# Side-chain replacements in a nanobody against a HicB-like antitoxin domain

## The starting design

The target was a HicB-like antitoxin domain-containing protein from Chlamydomonas, and the binder a 119-residue nanobody, numbered sequentially along its chain. All structures and binding outcomes here were computed, not measured.

Target: MKVSFVGVHFVFGPEWNEIWVPDVGGACVMASSIDEAMADITSQLEACLEDYTDTGRDIPPASDEAKAMVKAADMLKDFQVEMPGAYPQPTAQHVVVVTCELMDGRDSANVPSSYVPSGPDKGKHQPIYAK

Starting design: QVQLVESGGGLVQAGGSLRLSCGASGTVDSIYFTGWYRQASGKQRELVASINSLGYTNYADSVKGRFTISRDNAKNTVYLQMNSLKPEDTAVYYCKALISSGGRIEIYWGQGTQVTVSS

Structure prediction before any mutation:
């Protein structure tokens, strides 16, 4: 079963890429390239969702792109206020779609509904860069 | 449950050295950022030094060349080596960290450790 969430890709500096999935509190990665970050966030999201099911929690509902961007921006502001020096202003930010497989022996009928992409990147997982 | 514990504070003569440690215990998946902050009596808290998991560091201008931040990922510990200490370095030193634990990312901080530098 495939599940998808909106991620936000921040660029904070040279070789400093982060992808945050604001709907899933532990799904965040930091990597030197976007390709590495995309691979890492897929694995991290899978691990985070497994923790939800292992603790008896329902998988969180996925936000649309606009809501995810607002959530991520609010999270960044909170971290900057609480931890001065942790995060500069990003030089770029983009929406990405993060998709992972739930293959732990459950059939696909037991997986909650997930984000369905809309607009120009529907069905794609490639990031959109503003550069 | 994640806990941050500072150690290594104390009383030292001007020109001396101290090494502060900030250790994370409990279920720790990743540590994305650790910062040392200090607050002298009657002053606002200020950043002293910070390090992230990609190796980016920041230092306050007042400590550059004297203080060094480093990390030991195997021990989930960040160190602040403080050399050439001055009376104006006297403060309570706090560590704060951004940590992934149990499917959540949160800010954790310790209770602080006193550093006193006598003239």
């Amino acid at each position: 079963m495939k599940v998808s969430f909106v991620g936000v890709h921040f660029v904070f500096g040279p070789e400093w890429n982060e992808i945050w999935v604001p709907d899933v509190g532990g799904a965040c990665v930091m990597a030197s390239s976007i390709d590495e970050a995309m691979a890492d966030i897929t694995s991290q999201l899978e691990a985070c969702l497994e923790d939800y099911t292992d603790t008896g929690r329902d998988i969180p509902p996925a936000s649309d792109e606009a809501k995810a961007m607002v959530k991520a921006a609010d999270m960044l502001k909170d971290f900057q206020v609480e931890m001065p020096g942790a995060y500069p202003q990003p030089t770029a930010q983009h929406v990405v779609v993060v998709t992972c497989e739930l293959m732990d022996g459950r059939d696909s009928a037991n997986v909650p509904s997930s984000y369905v992409p809309s607009g120009p990147d529907k069905g794609k997982h490639q990031p959109i860069y503003a550069k | 449950q994640v806990q941050l514990v500072e150690s290594g504070g104390g009383l030292v003569q001007a020109g001396g050295s101290l090494r502060l440690s900030c250790g994370a215990s409990g279920t720790v998946d990743s540590i994305y950022f650790t910062g040392w902050y200090r607050q002298a009596s009657g002053k606002q808290r200020e950043l002293v030094a910070s390090i992230n998991s990609l190796g980016y560091t920041n230092y306050a201008d007042s400590v550059k060349g004297r203080f060094t931040i480093s990390r030991d990922n195997a021990k989930n510990t960040v160190y602040l080596q403080m050399n050439s200490l001055k009376p104006e370095d006297t403060a309570v030193y706090y560590c704060k960290a951004l940590i992934s634990s149990g499917g959540r990312i949160e800010i954790y901080w310790g209770q602080g450790t006193q550093v006193t530098v006598s003239s």

The nanobody's CDR2 lay against a target strand and its neighbours, with Leu54 touching target Trp16, Met30 and Ala31. Binder Phe33, Tyr37, Leu98 and Ile107 surrounded target Met83, while binder Ile105 rested on target Gly26 and Cys28. Tyr32, Tyr37, Tyr56, Asn58 and Lys96 hydrogen-bonded to the target's backbone.

Each mutant was compared with the template, the best design up to that point, beginning with this one.

## L98D and I107T

With L98D and I107T, predicted affinity was far lower, and no reliable binding mode emerged. Both CDR3 residues had contacted target Phe79 and Met83. A carboxylate and a small polar side chain probably suited that greasy surface badly, though their effects could not be separated.

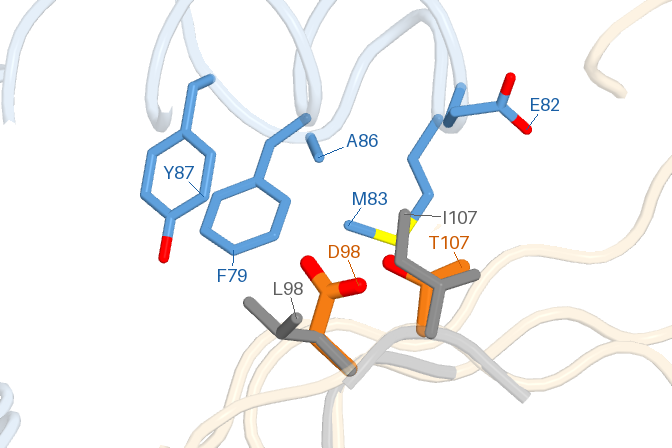
L98D and I107T overlaid on the earlier pose near target Phe79, Glu82 and Met83, with old side chains gray, new ones orange and target residues blue. Only one of the repeated predictions is pictured each time, with dashes for its possible hydrogen bonds; the text follows the consensus of the predictions, so the two can differ.

## L54M and I107G

The L54M and I107G mutant was a much poorer predicted binder, without a dependable pose. Methionine put a flexible chain where Leu54 had met target Trp16, Met30 and Ala31, and glycine removed the side chain covering target Phe79, Glu82 and Met83. Either could have been responsible.

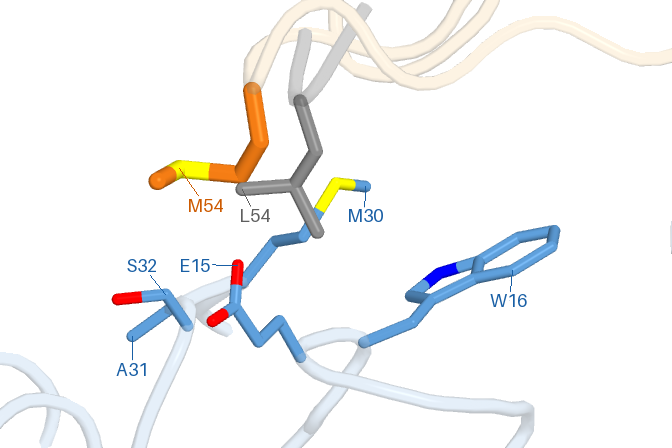
L54M beside target Trp16, Met30 and Ala31.

## A97V and S100L

Together, A97V and S100L were predicted to be tolerated, without benefit, so the template stayed. Val97, like the alanine, only grazed target Met83. Leu100 lay against target Gly26, whereas serine had brushed Gln44. Binder Lys96 and Ile105 gained packing, but Asn58 lost its hydrogen bond to target Gly85; these changes may have cancelled.

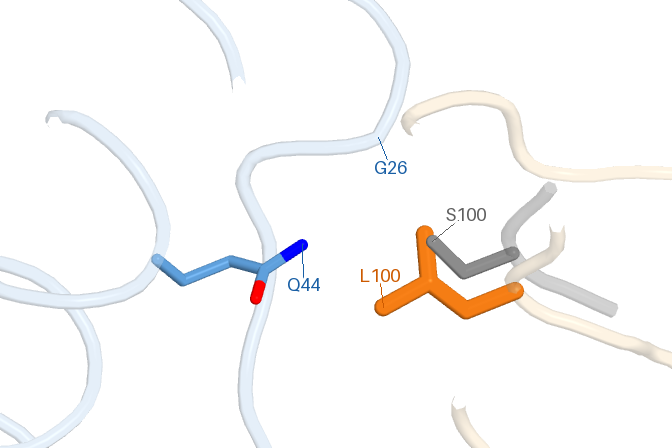
S100L with target Gly26 and Gln44.

## F33Y

F33Y was predicted to destabilize the complex. In CDR1, tyrosine kept the phenylalanine's contacts with target Met83 and Ala86 but not Gly85. Binder Lys96 gained packing on Met83, while Tyr37 lost it and Ile107 left target Phe79. The added hydroxyl may have unsettled this particular set of neighbours.

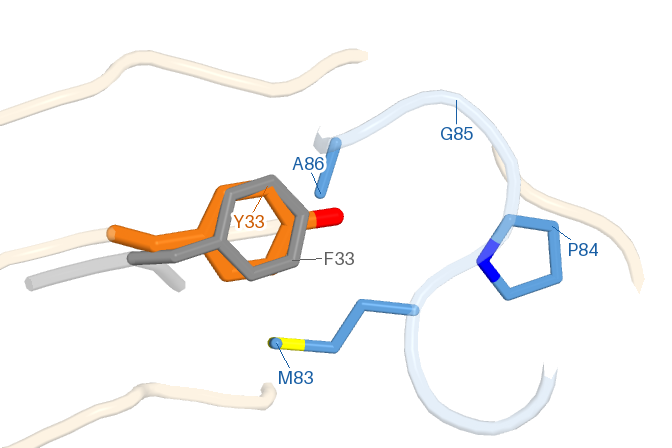
F33Y next to target Met83, Gly85 and Ala86.

## L54F

Predicted affinity was much lower with L54F, which could not be placed confidently on the target. The ring was presumably a poor fit where leucine had nestled against target Trp16, Met30 and Ala31.

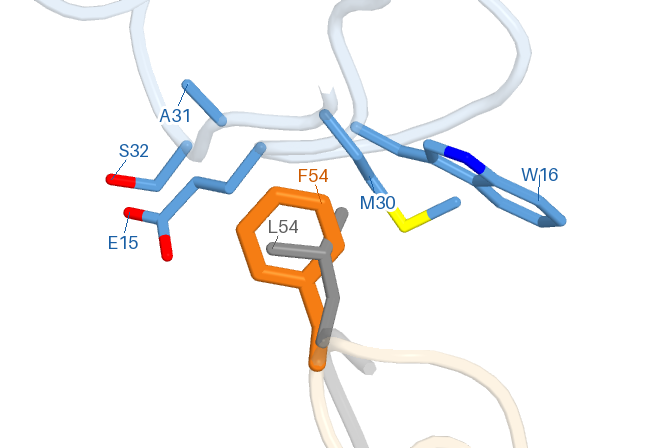
L54F superimposed on the earlier pose, near target Trp16, Met30 and Ala31.

## I105L

I105L gave a better predicted binder and became the template. In CDR3, isoleucine had contacted target Gly26 and Cys28; leucine packed only against Cys28. The contacts did not explain the gain, though moving the branch away from the backbone might have eased the loop's fit.

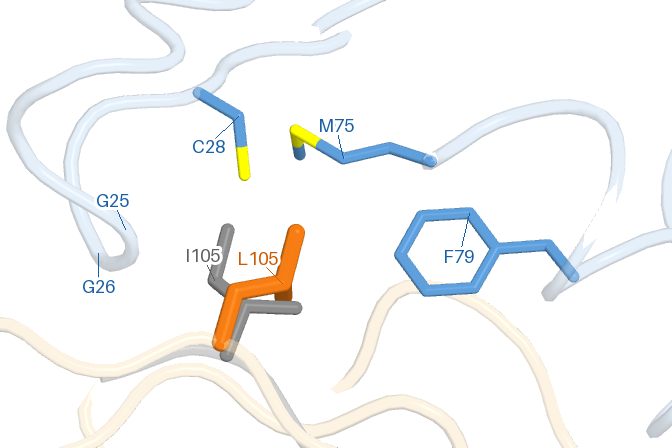
I105L near target Gly26 and Cys28.

## I107N

I107N was predicted to be severely damaging and left the pose uncertain. Isoleucine had covered target Phe79, Glu82 and Met83, a largely nonpolar surface that probably offered an amide little compensation for shedding its water.

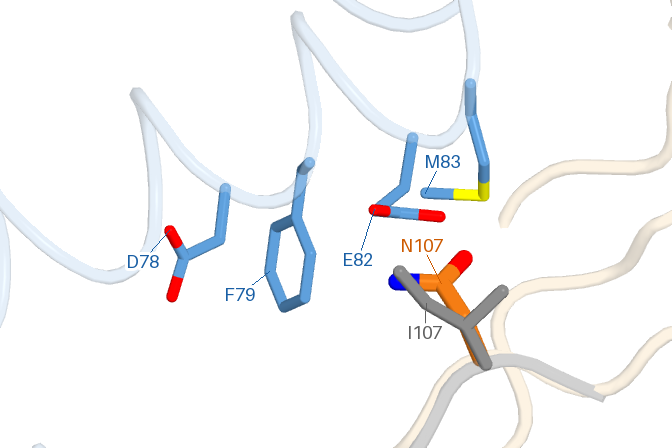
I107N overlaid on the earlier pose, with target Phe79, Glu82 and Met83.

## Y32G and L54D

The modelled interface deteriorated sharply with Y32G and L54D, and no trustworthy pose remained. Tyr32 had hydrogen-bonded to the backbone of target Cys28 and lain across Cys28 and Met30. Glycine removed that side chain, while aspartate brought charge to Leu54's hydrophobic site. Either replacement was a plausible cause.

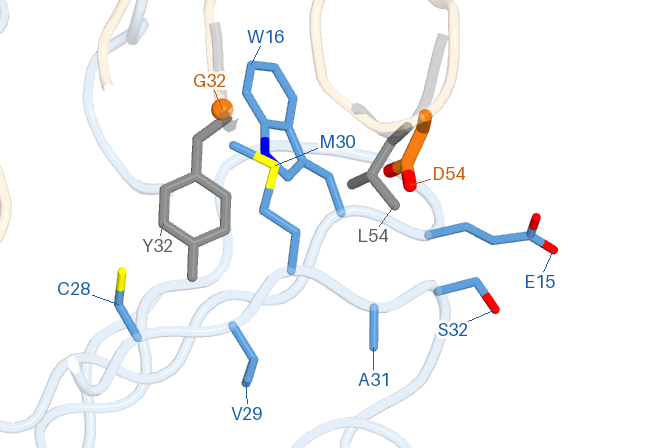
Y32G and L54D superimposed on the earlier pose, near target Trp16, Cys28, Met30 and Ala31.

## F33Y and G103R

Combining F33Y with G103R left predicted affinity about the same, and neither was kept. Tyr33 again lacked the contact with target Gly85. In CDR3, Gly103's backbone hydrogen bond to target Gly26 gave way to arginine packing along helical Ala47, Cys48 and Asp51. The new packing may have offset the losses.

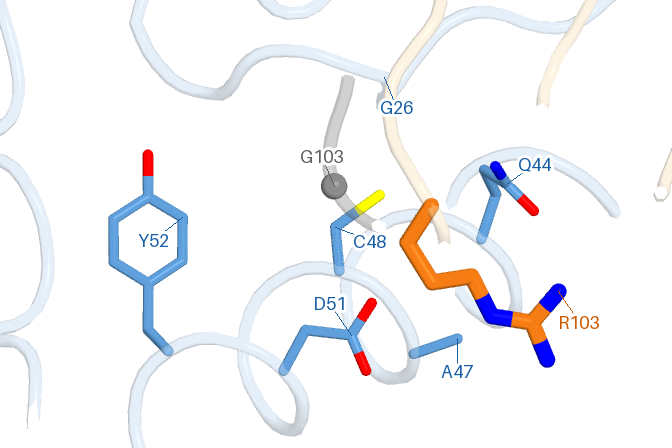
G103R with target Gly26, Ala47, Cys48 and Asp51.

## L54F with Leu105 present

On the Leu105 template, L54F produced a far poorer predicted binder. This time a pose was obtained, with phenylalanine touching target Trp16, Met30 and Ala31 just as leucine had. Contacts alone thus gave no explanation; side-chain shape may have mattered more.

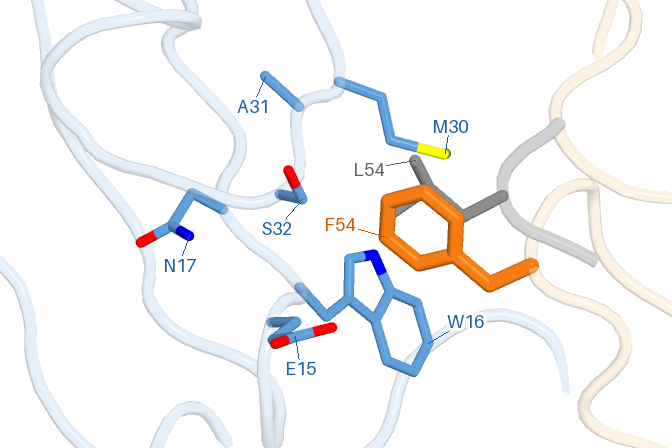
L54F among target Trp16, Met30 and Ala31.

## S100R

S100R was predicted to be advantageous and joined Leu105 in the template. Serine had scarcely reached target Gly26 and Gln44. Arginine packed against Gln44 and hydrogen-bonded to the backbone of Gly26 and Cys28. Its combination of length and hydrogen-bond donors probably supplied what serine and leucine could not.

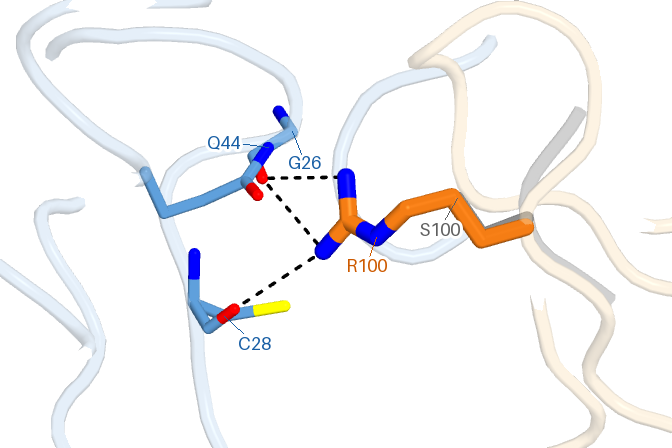
S100R near target Gly26, Cys28 and Gln44, with the old binder laid onto the new pose.

## L54K

With L54K, the modelled interface deteriorated greatly. Lysine retained target Met30 and Ala31 but lost Trp16, and the nanobody shifted. New contacts from binder Tyr32, Leu98 and Arg100 did not compensate. A flexible, charged chain seemed a poor substitute for compact leucine.

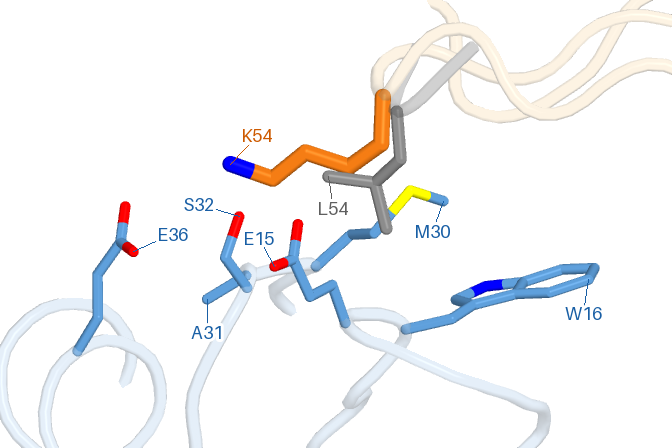
L54K beside target Trp16, Met30 and Ala31.

## F33Y and I107F

Predicted affinity was higher with F33Y and I107F, and both entered the template. Phe107 contacted target Glu82 and Met83 but no longer Phe79, while Tyr33 kept Met83 and Ala86 without Gly85. The pose shifted: binder Tyr32 gained packing on target Cys28 and a hydrogen bond to the Val29 backbone, and Tyr37 moved its backbone partner from target Pro84 to Glu82.

F33Y alone had been unfavourable on an earlier template, which suggested a role for Phe107. However, I107F was not tested alone, so the gain belonged to the pair.

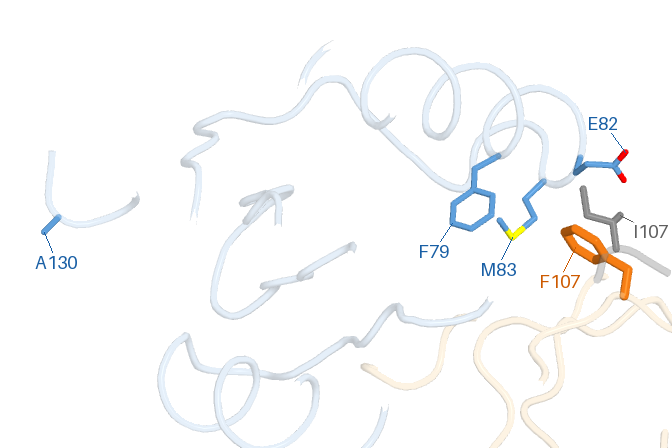
I107F with target Phe79, Glu82 and Met83.

## L105H

L105H was predicted to destabilize the complex strongly. Leucine by now only skimmed target Gly26 and Cys28, whereas histidine hydrogen-bonded to the backbone of both. Yet the nanobody moved, and binder Tyr32 lost its bond to target Val29. Histidine may have competed with Arg100, which used the same backbone stretch.

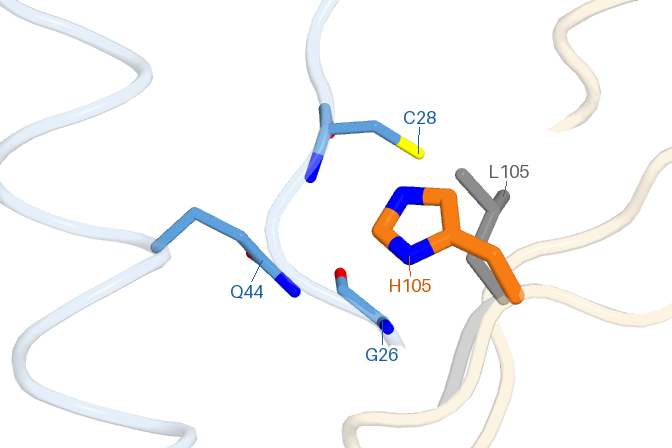
L105H near target Gly26, Cys28 and Gln44, with the old binder superimposed on the new pose.

## F107G

The F107G mutant was a poorer predicted binder. Glycine made no lasting contact where the ring had covered target Glu82 and Met83. Binder Tyr37, Asn58 and Lys96 also lost hydrogen bonds to the target's backbone, suggesting that bulk at position 107 steadied the surrounding interface.

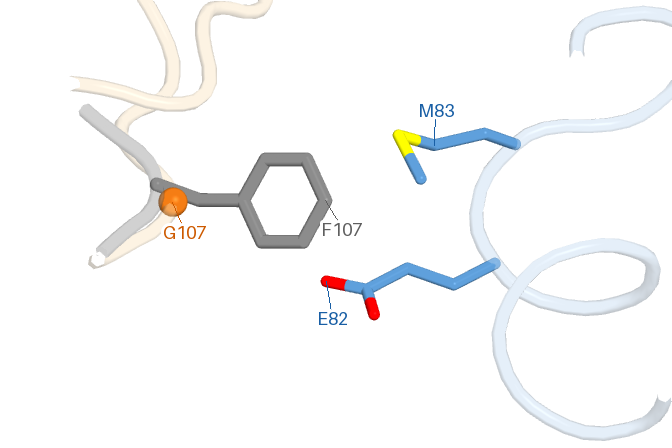
F107G beside target Glu82 and Met83.

## Y33F and L105H

Y33F with L105H was predicted to be highly damaging. Phe33 kept tyrosine's contacts with target Met83 and Ala86, and His105 again bonded to the Gly26 and Cys28 backbone. The pose shifted, costing binder Arg100 its bond to Gly26 and Tyr32 its bond to Val29. Histidine had fared similarly alone, making it the likelier cause.

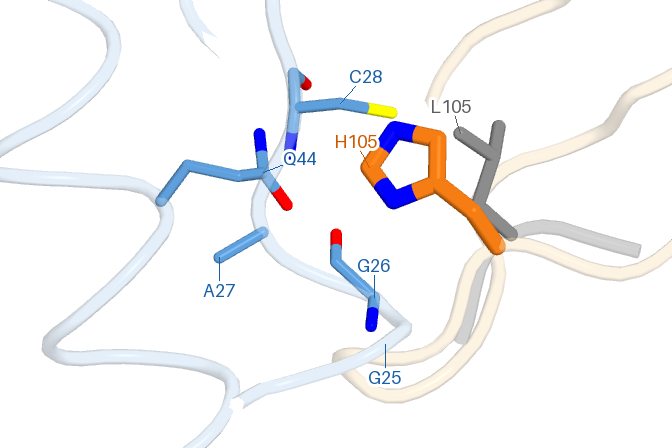
L105H among target Gly26, Cys28 and Gln44.

## The final design

The best design carried F33Y, S100R, I105L and I107F. It was a far better predicted binder than the start, with a confidently modelled interface.

Final design: QVQLVESGGGLVQAGGSLRLSCGASGTVDSIYYTGWYRQASGKQRELVASINSLGYTNYADSVKGRFTISRDNAKNTVYLQMNSLKPEDTAVYYCKALIRSGGRLEFYWGQGTQVTVSS

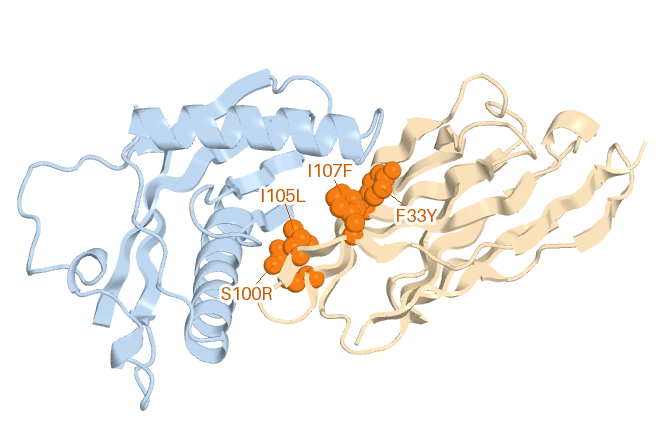
The final complex, with the target pale blue, the binder pale orange and side chains differing from the start as orange spheres.

## What the predictions favored

Around target Met83, the predictions favored substantial nonpolar side chains: phenylalanine or isoleucine at binder position 107, alongside Leu98 and an aromatic residue at 33. Tyr33 was part of a gain only when paired with Phe107. Against target Trp16, Met30 and Ala31, Leu54 was preferred, with phenylalanine and lysine each predicted to be damaging alone.

Along target Gly26 to Met30, the favored arrangement had binder Tyr32 and Arg100 bonding to the backbone, with a lightly touching leucine at 105. Binder Lys96 and Arg104 formed salt bridges with target Glu82 and Asp51, though neither position was varied.

The replacements to avoid, by these predictions, were glycine or small polar residues at 107, aromatic or charged residues at 54, and histidine at 105, whose added hydrogen bonds came with losses elsewhere.